Q: How does a nanobody grip a surface where greasy side chains sit among charges and exposed loop backbone? That is the problem at this site on bacterial translation initiation factor IF-1.

The target sequence is: MAKKDGAIEVEGRVIEPLPNAMFRIELENGHKVLAHISGKMRQHYIRILPEDRVVVELSPYDLSRGRIVYRYK

The starting nanobody, numbered sequentially rather than by an antibody scheme, is: ELQLVESGGGLVQAGGSLTVSCAASGFLSSFDIVGWSRQAPGKERELVAMIISLGKIAYADTVEGRFTISRDNAKNTLYLQMNSLKPEDTAMYYCVAAIDTDTGGTFSASRYWGQGTQVTVSG

A: It has to cover the hydrophobic groups while finding partners for the polar ones. Initially, binder Ile33, Leu47, Met50, Val96 and Ala98 gather around target Leu63, while binder Lys56 and Asp100 form salt bridges with target Glu28 and Lys32, respectively. All structures and binding effects here are model predictions, so experiments might show something different.

Q: What does G104Y+T106A do in the binder's CDR3 loop?

A: Predicted binding is essentially unchanged. Gly104's backbone hydrogen bond to target Arg24 disappears, Tyr104 finds no lasting partner, and Ala106 only grazes that arginine. The bond seems dispensable, and the start remains the working design.

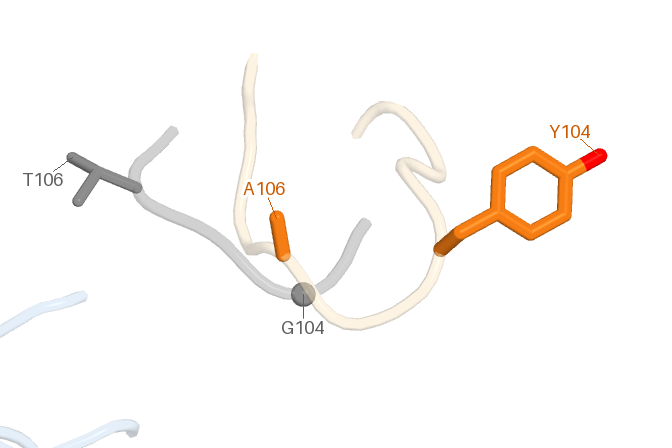
G104Y+T106A, with the old binder overlaid on the new pose, shows old side chains in gray and new in orange; target residues, blue elsewhere, are too distant to appear. These views use one predicted model apiece and draw its polar contacts as dashes; some don't hold up in repeat predictions, and the text doesn't count them.

Q: And I52V+S53F, in CDR2?

A: That pair is expected to hurt. Ile52 rested against target Val10 and Asn29, with Ser53 brushing the latter, but the variant has no reliable placement. Either the smaller valine or the bulky phenylalanine could be responsible.

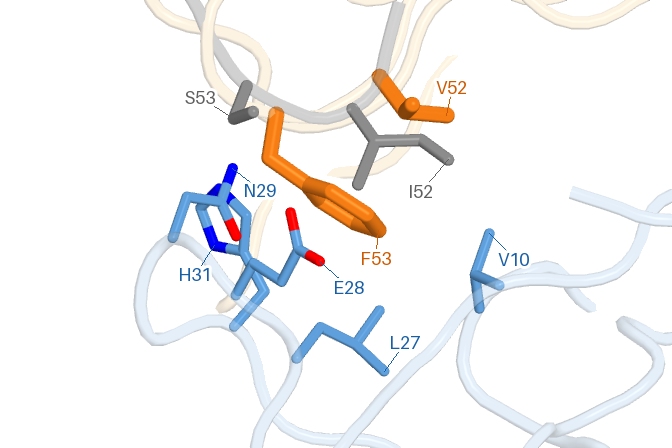
I52V+S53F is shown with target Val10, Leu27, Glu28, Asn29 and His31.

Q: What about adding a charge to CDR3 with G105D?

A: The modelled interaction stays about the same. Neither glycine nor aspartate holds a contact with the target, and the edit is not kept.

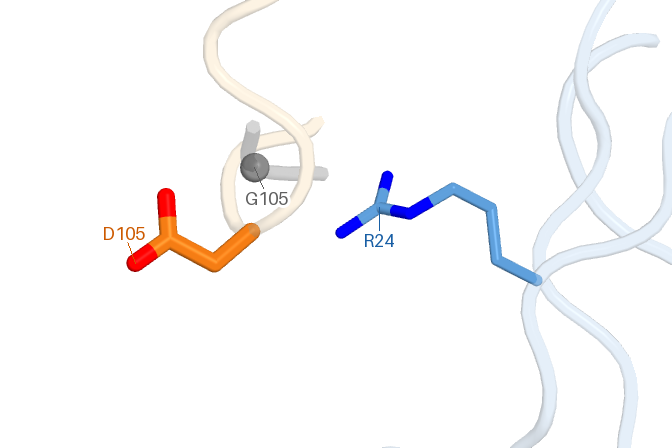
G105D is shown with target Arg24.

Q: How does K56H+A98H+I99N fare, spanning CDR2 and CDR3?

A: Predicted binding is reduced, and the pose becomes uncertain. Mostly neutral histidine may replace Lys56 poorly opposite target Glu28, or crowd target Leu63 where Ala98 fitted. Ile99 only skimmed target His31, but this round cannot separate the edits.

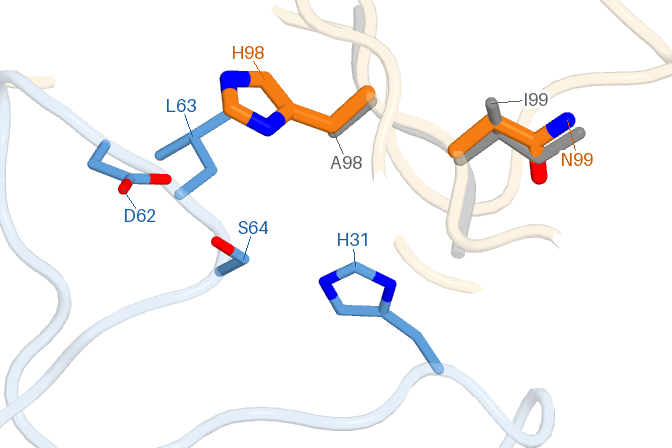
A98H+I99N appears with target His31, Asp62, Leu63 and Ser64.

Q: What comes of D32K+K56R, in CDR1 and CDR2?

A: There is no appreciable change in predicted binding. Arg56 preserves the salt bridge to target Glu28. Lys32 gives up aspartate's hydrogen bond to target His31 but still lies against it, and adds a bond to the backbone of target Asn29. The trade may be even, and neither edit is retained.

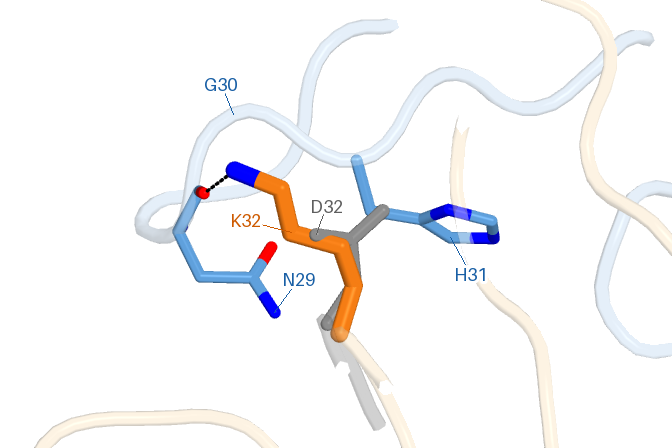
D32K appears with target Asn29, Gly30 and His31.

Q: And Y59H+D100E+G105Y, across CDR2 and CDR3?

A: The modelled interaction gets weaker. Previously Tyr59 grazed target Ile8, Asp100 paired with target Lys32, and Gly105 had no stable partner. Glutamate keeps the charge but may reach too far, though with no dependable pose the cause stays open.

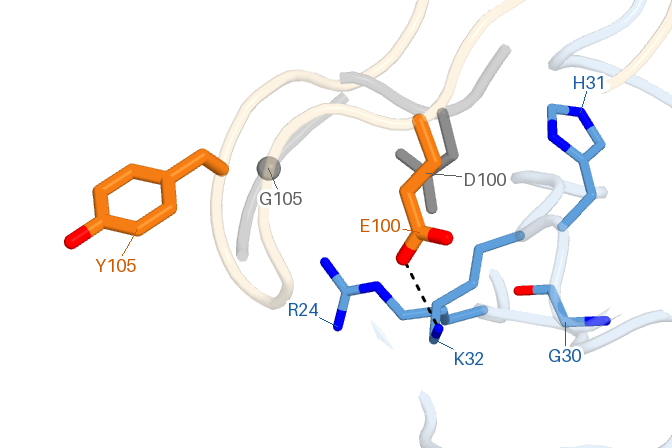
D100E+G105Y is drawn with target Arg24, Gly30, His31 and Lys32.

Q: What does K56Y do alone?

A: It reduces predicted binding and leaves the docking uncertain. Tyrosine cannot reproduce lysine's salt bridge to target Glu28, whereas arginine can, which suggests that positive charge matters here.

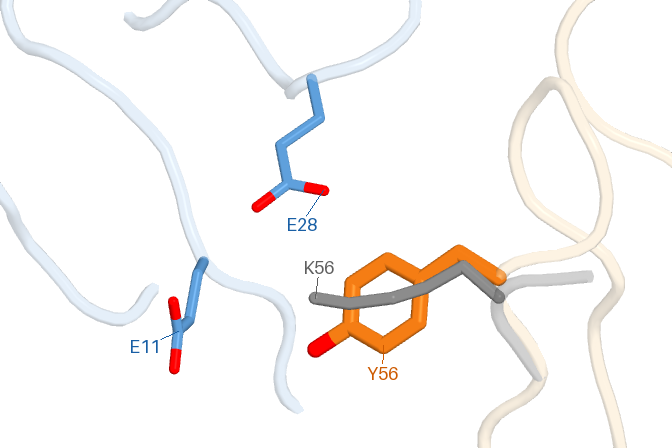
K56Y, overlaid on the earlier pose, is drawn with target Glu11 and Glu28.

Q: And D100I alone?

A: This edit is expected to hurt. Aspartate lay against target Lys32 and paired with its charge. No trustworthy pose emerges with isoleucine, whose branched hydrocarbon probably suits this polar spot poorly.

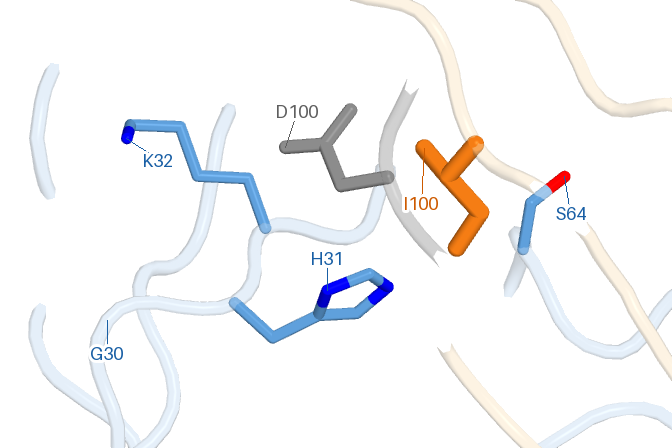
D100I is shown with target Gly30, His31, Lys32 and Ser64.

Q: What happens with I52D+K56R in CDR2?

A: Predicted binding is greatly improved, and this becomes the working design. Asp52 gives up isoleucine's packing against target Val10 and merely brushes target Asn29, while Arg56 keeps the bridge to target Glu28. Binder Ser37 gains a hydrogen bond to the backbone of target Pro60, but Asp32 loses its bond to target His31 and Asp100 its bridge to target Lys32. These contacts do not explain so large a gain. The earlier neutral round containing K56R points toward Asp52, without isolating it.

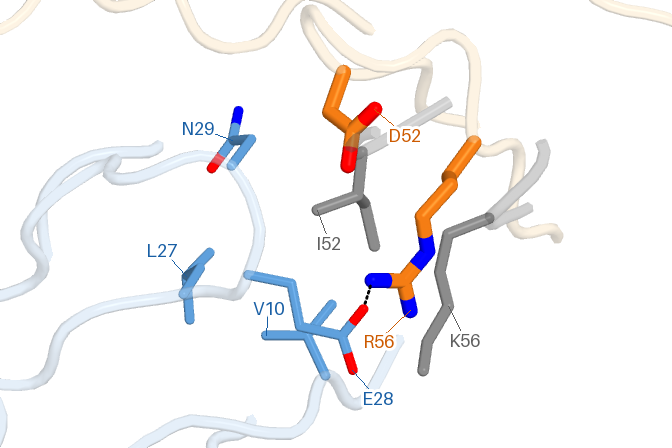
I52D+K56R is shown with target Val10, Leu27, Glu28 and Asn29.

Q: What about L54G, in the same loop?

A: The modelled interaction gets much weaker. Leucine lay across target Glu28 and Asn29, and glycine holds neither. Hydrogen bonds also vanish from binder Asp32 and Ser53 to target Asn29, and from binder Asp100 to target His31, so leucine plausibly braces the neighboring loops.

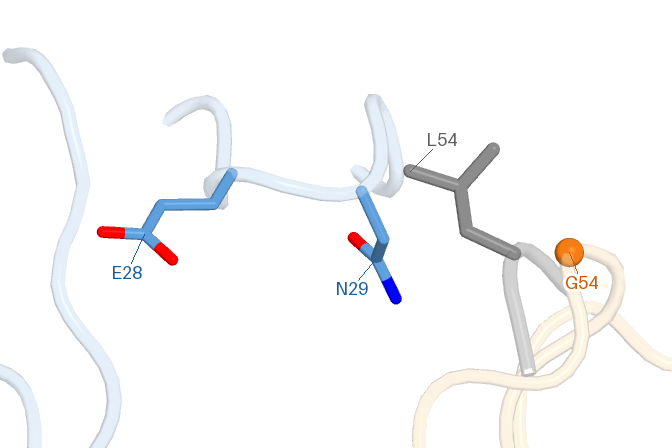
L54G appears with target Glu28 and Asn29.

Q: How does R111Q fare in CDR3?

A: It is expected to help, and joins the working design. Arginine formed a salt bridge with target Asp62. Glutamine still rests against that residue but hydrogen-bonds to the backbone of target Tyr61 and Leu63, apparently a better match for this loop. Elsewhere, binder Asp32 regains its bond to target His31, Glu44 bonds to target Tyr61 and Met50 reaches target Val10, while Ser37's bond is lost.

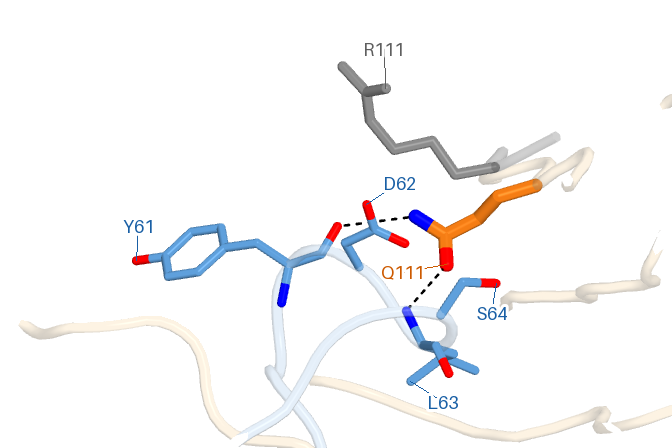
R111Q appears with target Tyr61, Asp62, Leu63 and Ser64.

Q: What if every CDR changes, with D32Q+D52L+Q111Y?

A: Predicted binding is sharply reduced, with no credible pose. The edits replace Asp32, which bonded to target His31, Gln111, which bonded to target backbone, and the lightly engaged Asp52. Lost polar contacts or added bulk could contribute, but no single edit can be blamed.

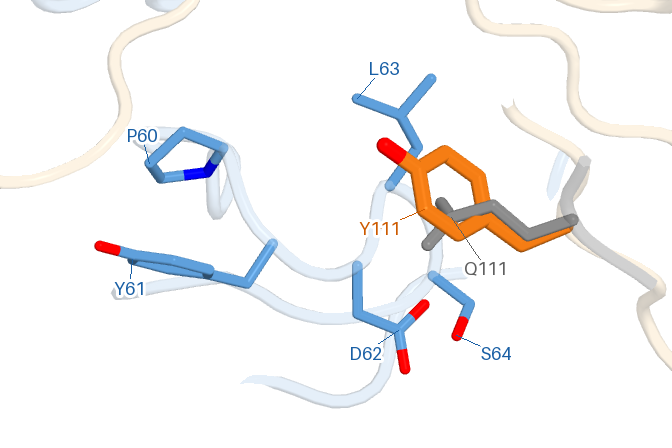
Q111Y is drawn with target Pro60 through Ser64.

Q: And I33F+D100R+Q111K, in CDR1 and CDR3?

A: This is expected to hurt badly. Ile33 nestled against target His31 and Leu63, where phenylalanine may be too large. Asp100 and Gln111 both bonded to target backbone, and Arg100 could also repel target Lys32. The new pose is too uncertain to distinguish these possibilities.

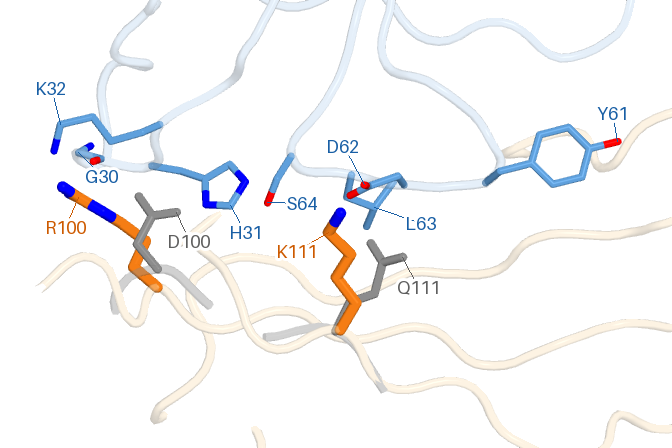
D100R+Q111K, overlaid on the earlier pose, is drawn with target Gly30 through Lys32 and Tyr61 through Ser64.

Q: What does R56K+Q111V do?

A: The modelled interaction weakens. Lys56 still bridges to target Glu28, though without arginine's packing. Valine cannot make glutamine's hydrogen bonds and only skims target Asp62 and Leu63. Binder Asp32 also loses its bond to target His31, and Met50 its contact with target Leu58. Valine seems the likelier cause, though it is not isolated.

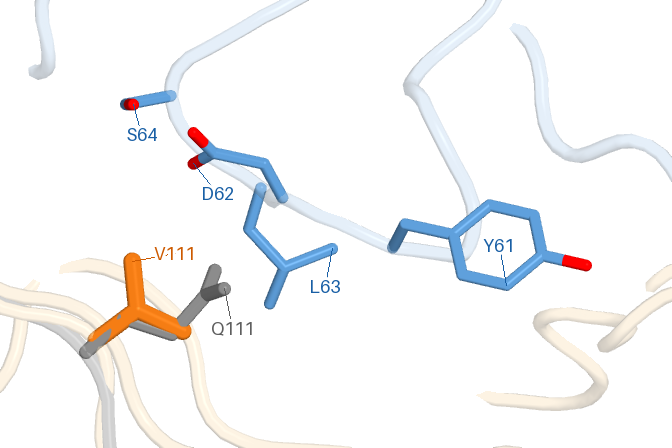
Q111V is shown with target Tyr61 through Ser64.

Q: How about D100N+Q111T?

A: Predicted binding is about level, so the working design stays. Asn100 keeps aspartate's hydrogen bond to the backbone of target Lys32. Thr111 exchanges glutamine's bonds to target backbone for one to target Asp62, which may compensate.

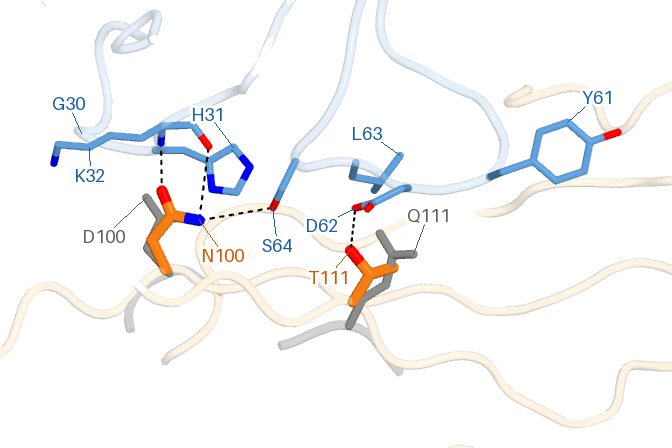
D100N+Q111T appears with target Gly30 through Lys32 and Tyr61 through Ser64.

Q: And R56K+D100N+Q111E?

A: The modelled interaction gets stronger, and these edits are carried forward. Lys56 maintains the bridge to target Glu28. Asn100 keeps the bond to the backbone of target Lys32 and adds others to target His31 and Ser64. Glu111 lies against target Asp62 and Leu63, retaining the bond to the latter's backbone. The added contacts may outweigh both the like charge near target Asp62 and the lost backbone bond between binder Leu47 and target Gly6, but credit belongs to the combination.

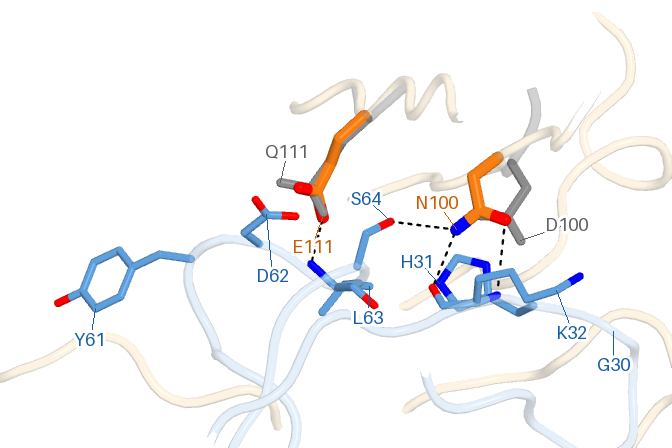
D100N+Q111E appears with target Gly30 through Lys32 and Tyr61 through Ser64.

Q: Where does that leave the design?

A: That variant is the best overall, with predicted binding far above the start. Its net edits are I52D+D100N+R111E, giving: ELQLVESGGGLVQAGGSLTVSCAASGFLSSFDIVGWSRQAPGKERELVAMIDSLGKIAYADTVEGRFTISRDNAKNTLYLQMNSLKPEDTAMYYCVAAINTDTGGTFSASEYWGQGTQVTVSG

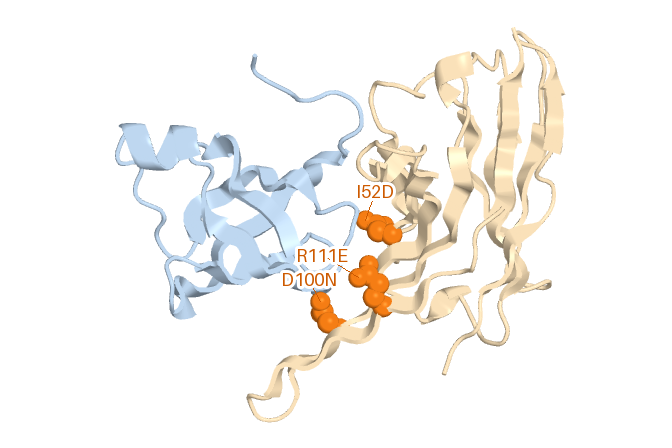
The whole complex shows the target in pale blue and the binder in pale orange, with side chains that differ from the start as orange spheres.

Q: What does this target want from a binder?

A: The predictions favor a hydrophobic center, with binder Ile33, Leu47, Val96 and Ala98 around target Leu63, and Met50 against target Ile8, Val10 and Leu58. Beside it, they favor Leu54 covering target Glu28 and Asn29, lysine or arginine at 56 for the salt bridge, and Asp32 and Ser53 bonding to target Asn29. Binder position 100 seems to suit a short polar side chain, and 111 a glutamine or glutamate that reaches target backbone. Binder Asp52 accompanies the largest gain, for unclear reasons.

The predictions argue against glycine at 54, tyrosine at 56 and isoleucine at 100, and more tentatively against added bulk at 33, 53 or 98. They also caution against choosing by charge alone, since position 111 does better after giving up its salt bridge.